Client: The target is a bacterial DUF4178 domain-containing protein, possibly just one domain of it: MQKLSCPGCGAELTLQSSATVYLVCPYCKNTVIHDRDWKSFGLMADLPLEVTPLQIGSQGLYADEGFELIGRQRIRWENGYWTEWAALFPKGRIGFLSEAQGHWMMSFPVPLAKPIADAKLLWAGKTFSIDKTGTFRVVDAKRARCIGIEGELPFTPKLNEEILYLDSTDDNNRFMGVEIIEATGEHRAFLGKYVDFKDFKFKNLRKLDGW
The starting antibody Fv is: VH: EVQLQESGPSLVKPSQTLSLTCSVTGDSRRSLLLSWIRKFPGNKLEYMGYITKHGNTNYHPSLKSRISITRDTSKNQHYLQLSSVTTEDTATYYCANNFFKYWGEGTLVTVSA VL: DIVLTQSPATLSVTPGDSVSLSCRASQSASGYLHWYQQKSHESPRLLIKYTSKLQSGIPSRFSGSGSGTDFTLSINSVETEDFGMYFCQQDENKPWTFGGGTKLEIK

Structure prediction before any mutation:
């Protein structure tokens, strides 16, 4: 486990993942980014508590592997919010857990050799292909932005930048998420599956009425 | 397995609002894109509209002034409202999800005085 | 709107015959053309997606072909359970549309 002193407040921080390049100090809320060294990039606003019992430190199972939630992104769009969790798996693998409207998804980054052609024209019903992965049909497309982070991430998020999010599926019940950063044209792809919440067998949950 | 089931009144008077519910039981993966389709007397099928899991809607242009599709994720339901109905709206109404891969049993709605 | 014209409107056949059902689009549907079967008092059932992709649980006697504006559903050696309505459907452009159907009936 890697340790650092928070450049904002001096607190000792222990990183859960060797892949972490971005974190928010839990004590002072400074954003700390690794770019040759660890630098402070200003205060992160406090995020609201989640409406689900998940928290950083919650532990679950996926495909018989244990994971721990180590970070989250709060994503805002015209009609609401959702959260994407960074999930740490054995041997340092990072997955991403998200929930939208009662649908839970666990996904992992996949290589994207080239940007998806005409991605801005892909709305519900259109198909696209990712080389060596397959063909997927868009079920929802929306513009949203990350408005805040807690914990650790293995990438530098584009805070308050508009991102086109494509949610898609194939005939094998796979989930394909695509993120297109409008300002840079960068594309990211994530392959996974829909999962019933109970099948994660979560531990270390917040106590919430009705759960 | 999982089922889609339409529910609502079978008889509606002209000028009223037709309100239908689609309930999904079992596998919630059949709720990714939630649609309504109707079949007129004479076997003509018409796409009416959809709502996505994030709430984005698309409506057939001929219905856009009269149609509303909404959802309640806690109940695994989505709803059709069609205002100002006429006898020409008499049809069997289906919910059909995920690009019409999954269909409900259909419910006949008759519009008459 | 993409108008889908199905022909013939009715096709009378004897079990064991092989048949082809036509769907013509008023403008290109590319590969976004799908085929459904609907028997009396049943809901539509998806047979073929994307012109030619046979769906799980559908007998291999069904096949689809075509491109652009001209599409065909073929049934090799019709069985008695195959009688009913067949619809094509496109979702290349909105609004999404269905064809008028072909009734497959016993001769």
């Amino acid at each position: 486990m890697q340790k650092l002193s928070c450049p904002g407040c001096g607190a000792e921080l222990t990183l859960q993942s060797s892949a972490t390049v971005y974190l928010v100090c839990p004590y002072c809320k400074n954003t700390v980014i690794h770019d040759r060294d660890w630098k402070s990039f200003g205060l992160m606003a406090d995020l609201p508590l989640e409406v689900t019992p998940l928290q950083i430190g919650s532990q679950g199972l996926y495909a018989d592997e244990g994971f721990e939630l180590i970070g989250r992104q709060r994503i805002r769009w015209e009609n609401g919010y959702w959260t994407e969790w960074a999930a740490l798996f054995p041997k340092g693998r990072i997955g991403f857990l998200s929930e939208a409207q009662g649908h839970w998804m666990m996904s992992f980054p996949v290589p994207l050799a080239k940007p998806i052609a005409d991605a801005k024209l892909l709305w519900a019903g259109k198909t696209f292909s990712i080389d060596k992965t397959g063909t997927f049909r868009v079920v929802d497309a929306k513009r949203a932005r990350c408005i805040g982070i807690e914990g650790e991430l293995p990438f530098t998020p584009k805070l308050n930048e508009e991102i086109l999010y494509l949610d898609s599926t194939d005939d094998n019940n796979r989930f394909m998420g695509v993120e297109i950063i409008e300002a840079t044209g960068e594309h990211r792809a994530f392959l996974g599956k829909y999962v019933d919440f109970k099948d994660f067998k979560f531990k270390n949950l917040r106590k919430l009425d009705g759960w | 397995e999982v089922q889609l089931q339409e529910s609502g009144p079978s008889l509606v008077k002209p000028s009223q609002t037709l309100s239908l519910t689609c309930s999904v039981t079992g596998d919630s993966r059949r709720s990714l894109l939630l649609s309504w389709i109707r079949k007129f007397p004479g076997n003509k099928l018409e796409y009416m509209g959809y709502i996505t899991k994030h709430g984005n809607t698309n409506y057939h242009p001929s219905l856009k002034s009269r149609i509303s599709i909404t959802r309640d994720t806690s109940k695994n339901q989505h709803y059709l409202q069609l205002s100002s109905v006429t006898t020409e709206d008499t049809a069997t109404y289906y919910c059909a999800n995920n690009f019409f891969k999954y269909w409900g049993e259909g419910t006949l709605v008759t519009v008459s005085a | 709107d993409i108008v889908l014209t199905q022909s013939p409107a009715t096709l009378s056949v004897t079990p064991g015959d092989s048949v082809s059902l036509s769907c013509r689009a008023s403008q290109s549907a590319s590969g976004y053309l799908h085929w459904y079967q609907q028997k009396s008092h049943e809901s539509p059932r998806l047979l073929i997606k994307y012109t030619s992709k046979l769906q799980s649980g559908i007998p291999s006697r069904f096949s689809g072909s075509g491109s652009g504006t001209d599409f065909t559903l073929s049934i090799n050696s019709v069985e008695t359970e195959d009688f009913g309505m067949y619809f094509c459907q496109q979702d290349e452009n909105k609004p999404w549309t269905f064809g008028g159907g072909t009734k497959l009936e016993i001769k």
Where does it sit?

Consultant: On a surface of strands and loops. The heavy chain meets the target's His103, Asp140, Asp167 and Tyr194, while the light chain reaches its Lys126, Thr127, Arg137 and Asp171. Numbering is sequential along each chain, not an antibody scheme. All structures and binding outcomes here are computed, not measured.

Client: What does heavy H54K do?

Consultant: It is predicted to strengthen binding greatly, and becomes the current lead. In CDR-H2, His54 hydrogen-bonds to the target's Asp140. Lysine gives that up, trades packing on Trp77 for Trp82, and forms a salt bridge with Asp167. Its long, positive side chain probably suits that acid.

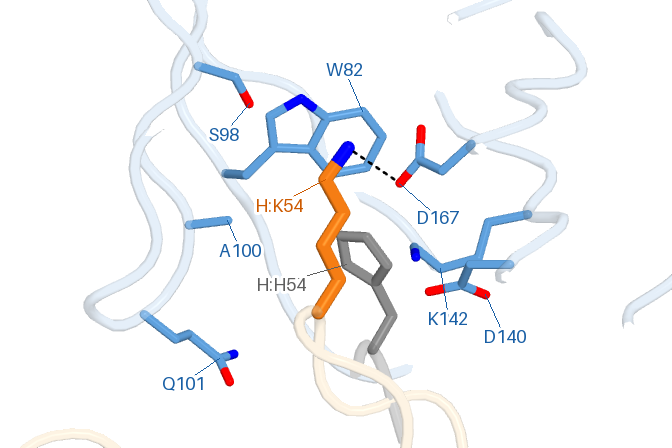
Heavy H54K, old side chain gray and new orange, with the target's Trp82, Asp140 and Asp167 in blue. Only one of the repeated predictions is pictured each time, with dashes for its possible hydrogen bonds; only those that persist from model to model count as bonds in the text.

Client: And light Y32D+W96M?

Consultant: The predicted effect is strongly negative. Tyr32 in CDR-L1 lies against the target's Lys126 and hydrogen-bonds to the Thr127 backbone, while Trp96 in CDR-L3 touches Ala124. The mutant has no reliable placement. Losing aromatic surface may be why, but the mutations cannot be separated.

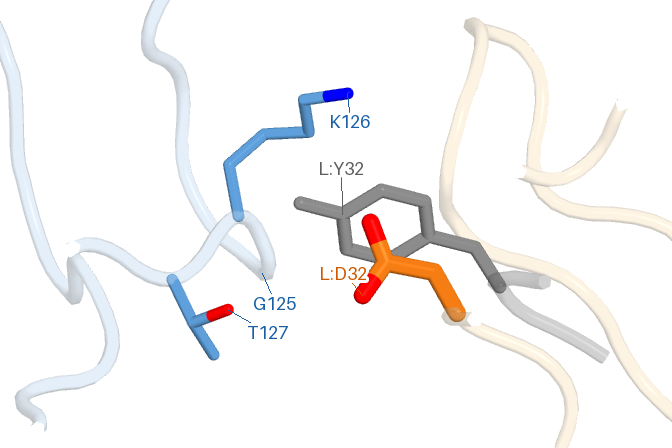
Light Y32D with the target's Gly125, Lys126 and Thr127.

Client: What about light Y32F?

Consultant: This is predicted to weaken binding sharply, again leaving the pose uncertain. Phenylalanine keeps the ring and lacks only the hydroxyl, which suggests the hydrogen bond to the target's Thr127 matters.

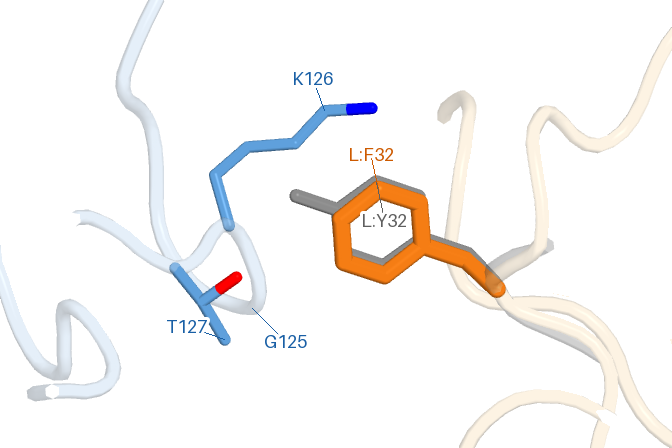
Light Y32F, overlaid on the lead's pose, with the target's Lys126 and Thr127.

Client: How does heavy G55L + light Y50E fare?

Consultant: The predicted effect is positive, making it the current lead. In CDR-H2, leucine rests on the target's Gln101, which glycine only grazes. In CDR-L2, glutamate loses tyrosine's packing and its hydrogen bond to Arg137, merely brushing Thr127. Added packing may outweigh that loss, though neither mutation is seen alone.

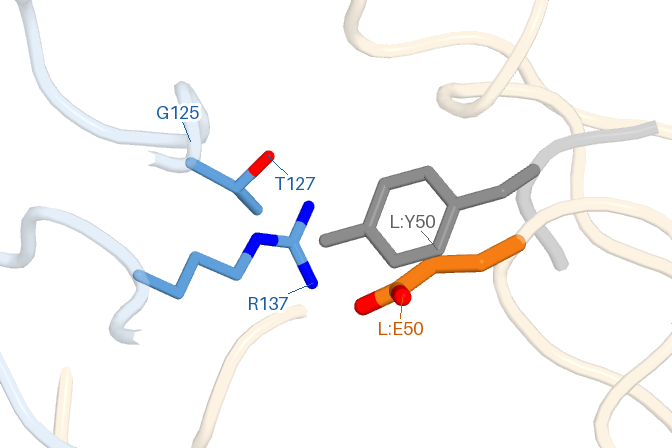
Light Y50E with the target's Thr127 and Arg137.

Client: Heavy F99Y?

Consultant: Predicted binding weakens greatly. Phe99 in CDR-H3 nestles against the target's Gly125, Arg137 and Val139, and with tyrosine no dependable pose emerges. An added hydroxyl may be awkward to fit there.

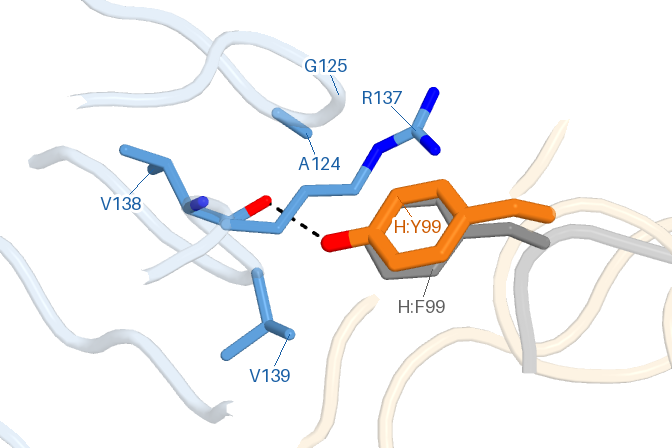
Heavy F99Y with the target's Gly125, Arg137 and Val139.

Client: What happens with heavy N56S?

Consultant: The predicted effect is neutral, so the lead stays. Asn56 in CDR-H2 touches the target's Trp77 and hydrogen-bonds to Asp140 and the Ala141 backbone. Serine bonds to Asp140 and Lys142 instead, apparently a fair exchange.

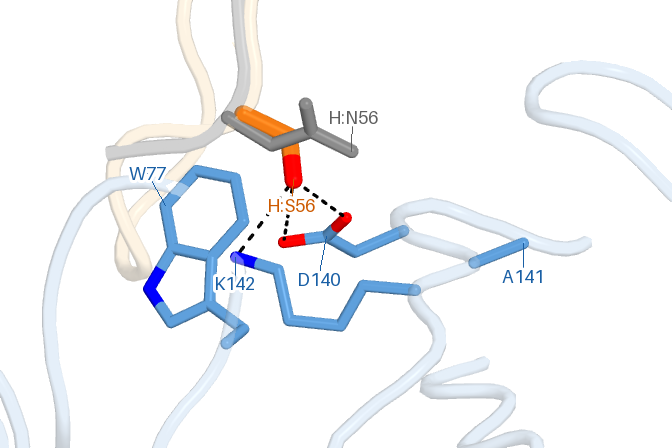
Heavy N56S with the target's Trp77, Asp140, Ala141 and Lys142.

Client: And heavy K53N+F99Y?

Consultant: The pair is predicted to weaken binding. In CDR-H2, asparagine loses Lys53's hydrogen bond to the target's His103 and its packing on Tyr194. Tyr99 finds a pose here, bonding to the Val138 backbone but leaving Val139. So tyrosine can fit, though both mutants carrying it trail the lead.

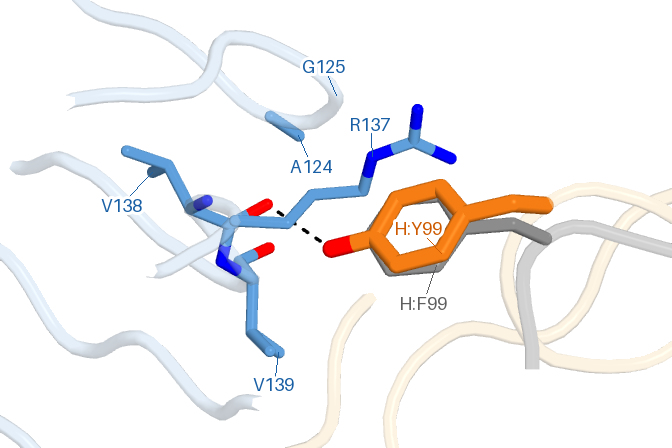
Heavy F99Y with the target's Arg137, Val138 and Val139.

Client: What about heavy R29N+L55F?

Consultant: Predicted binding is essentially unchanged, and neither is kept. Arg29 in CDR-H1 stretches along the target's Tyr194, Val195 and Asp196. Asparagine keeps Tyr194 and hydrogen-bonds to Asp196, while Phe55 covers Gln101 as leucine does. Both positions seem tolerant, unless the effects cancel.

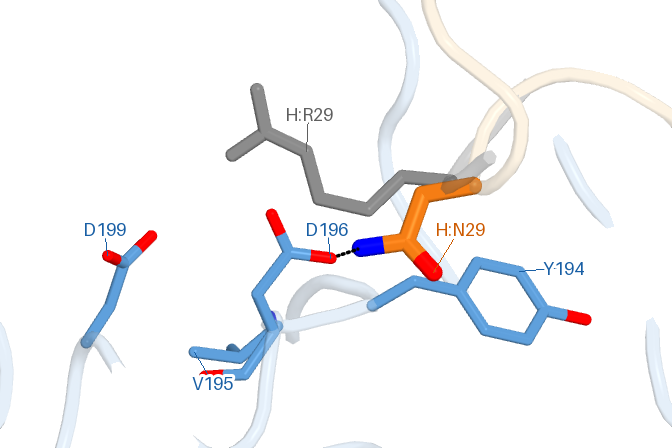
Heavy R29N with the target's Tyr194, Val195 and Asp196.

Client: Light E92N?

Consultant: It makes little predicted difference, so glutamate stays. This CDR-L3 residue keeps its backbone hydrogen bond to the target's Lys126, while another hydrogen bond replaces the salt bridge. The charge appears dispensable.

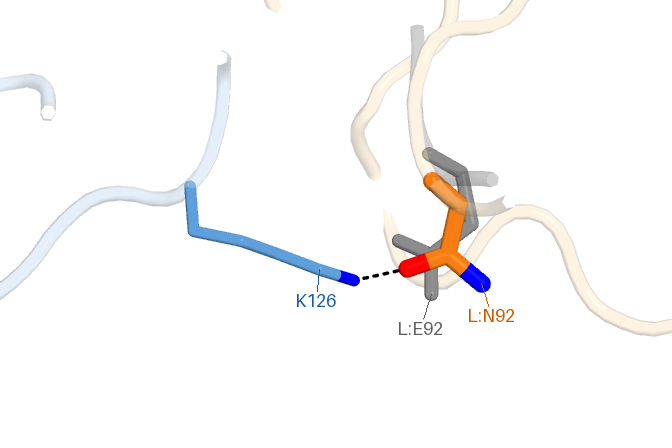
Light E92N with the target's Lys126.

Client: How about heavy T52K?

Consultant: The predicted effect is severely negative. Thr52 in CDR-H2 sits against the target's Asp140 and hydrogen-bonds to it, whereas the lysine mutant cannot be placed with confidence. Its charge should suit aspartate, so the likely trouble is too long a side chain.

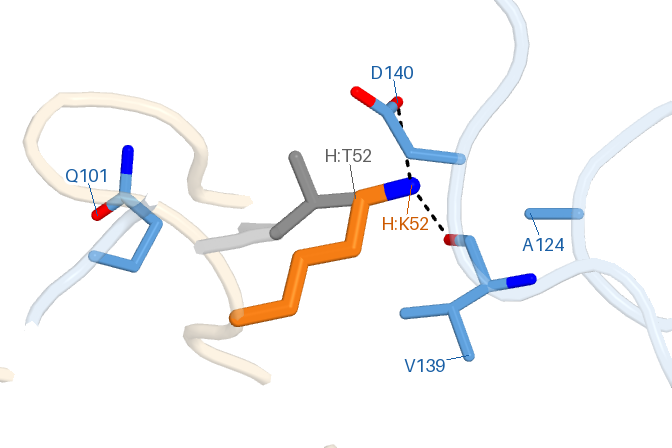
Heavy T52K with the target's Val139 and Asp140.

Client: And heavy L32Y?

Consultant: It is predicted to strengthen binding and becomes the current lead. Both residues, in CDR-H1, contact the target's Val139, Thr169 and Tyr194, so new partners do not explain the gain. The broader ring may simply cover that patch better.

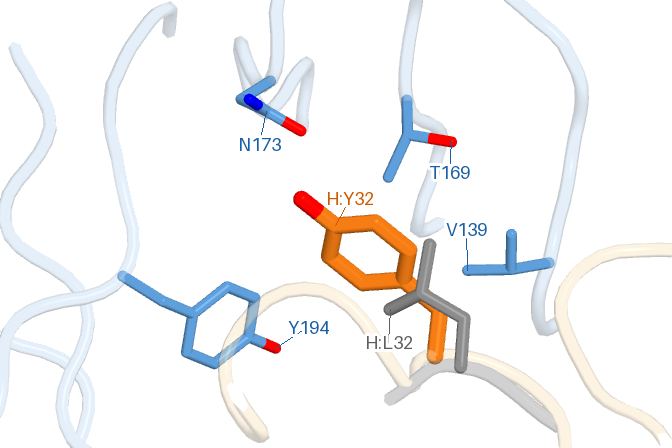
Heavy L32Y with the target's Val139, Thr169 and Tyr194.

Client: What does light E92N do on this lead?

Consultant: The predicted effect is again neutral, and it is not adopted. As before, asparagine swaps the salt bridge to the target's Lys126 for a hydrogen bond and retains the backbone bond.

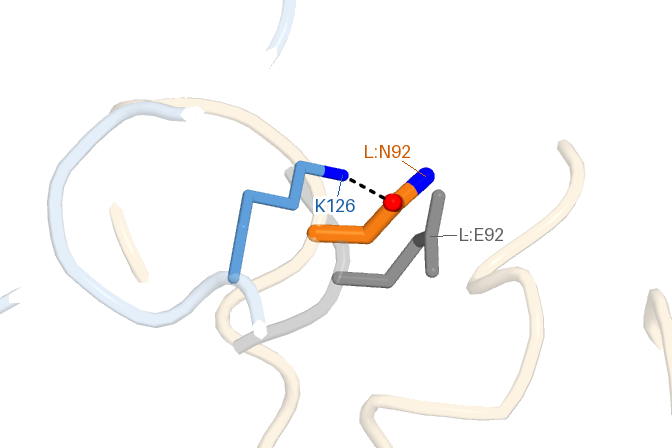
Light E92N beside the target's Lys126.

Client: Heavy R30K?

Consultant: Predicted binding holds steady, as does the lead. Both are long, positive side chains, and either lies against the target's Asn173 from CDR-H1.

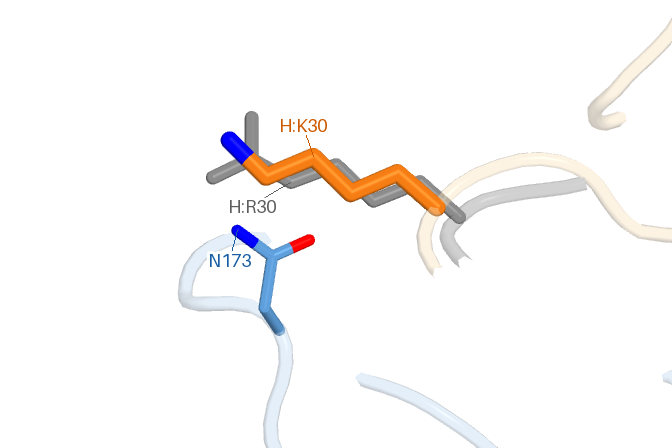
Heavy R30K with the target's Asn173.

Client: What about heavy F99S?

Consultant: It is predicted to weaken binding drastically, with no trustworthy pose. Serine is probably too small to cover the target's Gly125, Arg137 and Val139. Together with the tyrosine mutants, this suggests a preference for a plain nonpolar ring.

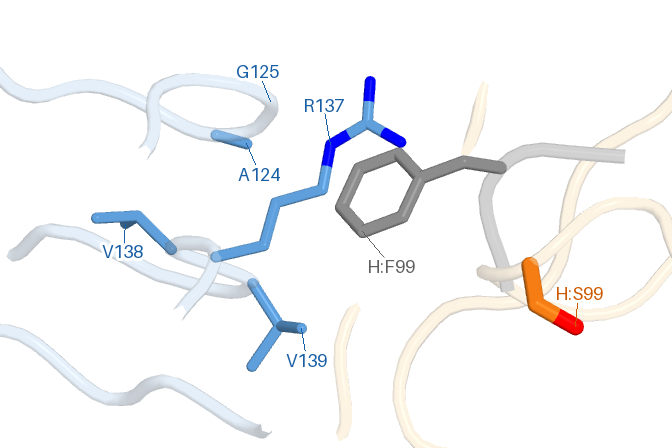
Heavy F99S, overlaid on the lead's pose, with the target's Gly125, Arg137 and Val139.

Client: And heavy Y32N+K53Q?

Consultant: The predicted effect is strongly negative. Asn32 keeps the target's Val139 but loses Thr169 and Tyr194. Gln53 abandons His103 and hydrogen-bonds to Asp167 and Tyr194. Those bonds seem not to repay the lost contacts, though each mutation's share is unknown.

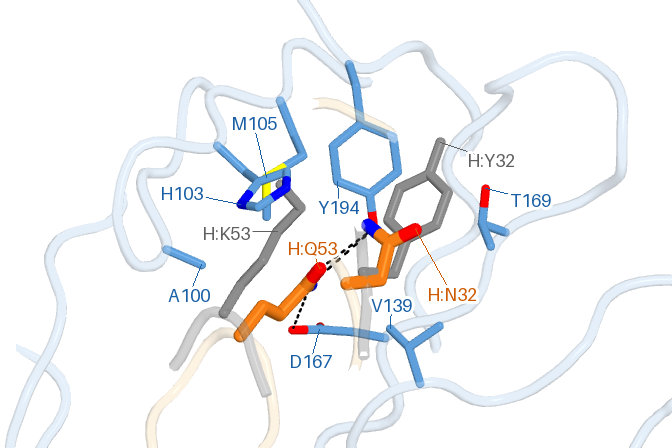
Heavy Y32N+K53Q with the target's His103, Val139, Asp167, Thr169 and Tyr194.

Client: How does heavy K54W + light E92W do?

Consultant: Predicted binding weakens. Heavy Trp54 adds packing on the target's Trp77 and Asp140 and removes a like charge near Lys142, but a hydrogen bond replaces the Asp167 salt bridge. Light Trp92 keeps only its backbone bond to Lys126. Either could be responsible, as bulk may not substitute for these polar pairings.

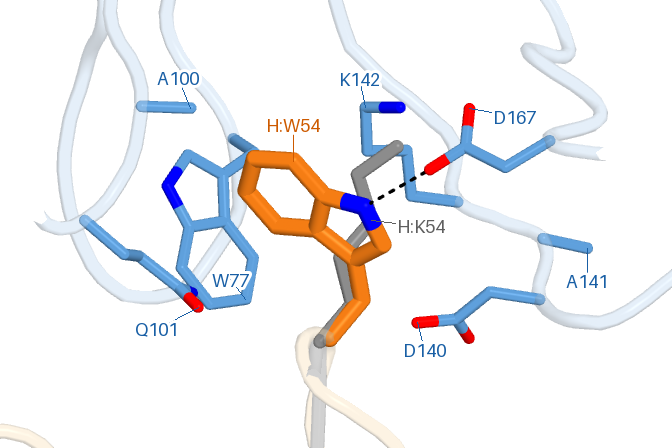
Heavy K54W, with the lead overlaid on the new pose, near the target's Trp77, Asp140, Lys142 and Asp167.

Client: And heavy L33Y + light K49A?

Consultant: The predicted effect is negative. In CDR-H1, Tyr33 settles on the target's Val139, which leucine hardly reaches. Alanine removes the salt bridge from light framework Lys49 to Asp171, and heavy Lys53 loses its bond to His103. Those losses plausibly dominate, but neither mutation is isolated.

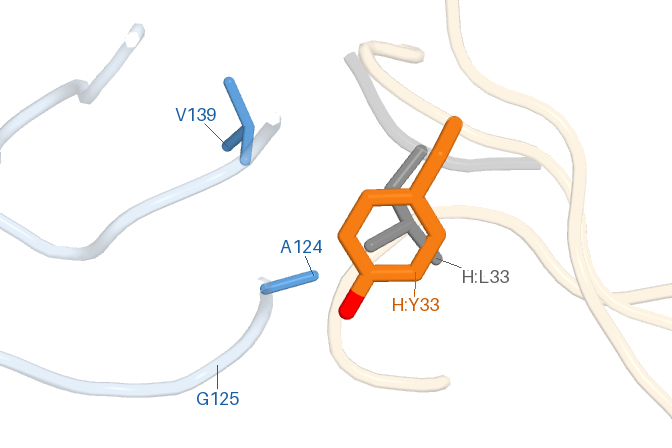
Heavy L33Y with the target's Ala124, Gly125 and Val139.

Client: Which design comes out best?

Consultant: The one carrying heavy L32Y+H54K+G55L and light Y50E. It has a confidently modelled interface and is predicted to bind far more strongly than the start: VH: EVQLQESGPSLVKPSQTLSLTCSVTGDSRRSYLLSWIRKFPGNKLEYMGYITKKLNTNYHPSLKSRISITRDTSKNQHYLQLSSVTTEDTATYYCANNFFKYWGEGTLVTVSA VL: DIVLTQSPATLSVTPGDSVSLSCRASQSASGYLHWYQQKSHESPRLLIKETSKLQSGIPSRFSGSGSGTDFTLSINSVETEDFGMYFCQQDENKPWTFGGGTKLEIK

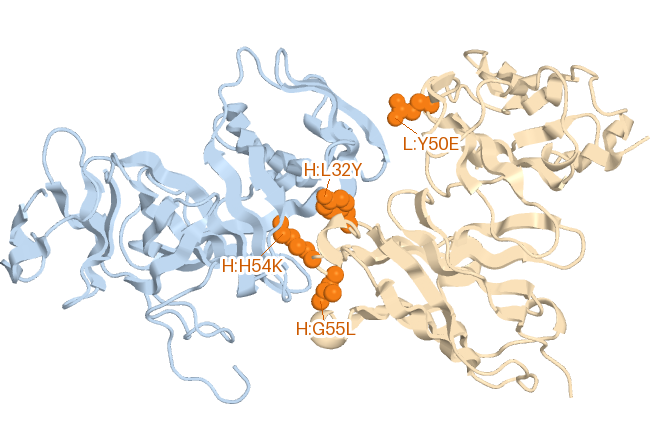
The final complex, target pale blue and binder pale orange, with side chains that differ from the start as orange spheres.

Client: So what does this target want?

Consultant: The predictions favor lysine at heavy 54 reaching the target's Asp167, tyrosine at heavy 32 over Val139, Thr169 and Tyr194, and phenylalanine at heavy 99 against Gly125, Arg137 and Val139. They also favor a compact threonine at heavy 52 beside Asp140, and tyrosine at light 32 bonding to Thr127.

Heavy Leu55 with light Glu50 is supported only as a pair, and evidence for keeping heavy Lys53 and light Lys49 also comes from combined mutations. Heavy 30 and 56 and light 92 accept similar polar residues. The predictions argue against lengthening heavy 52, removing the light Tyr32 hydroxyl, and shrinking heavy Phe99 or adding a hydroxyl to it.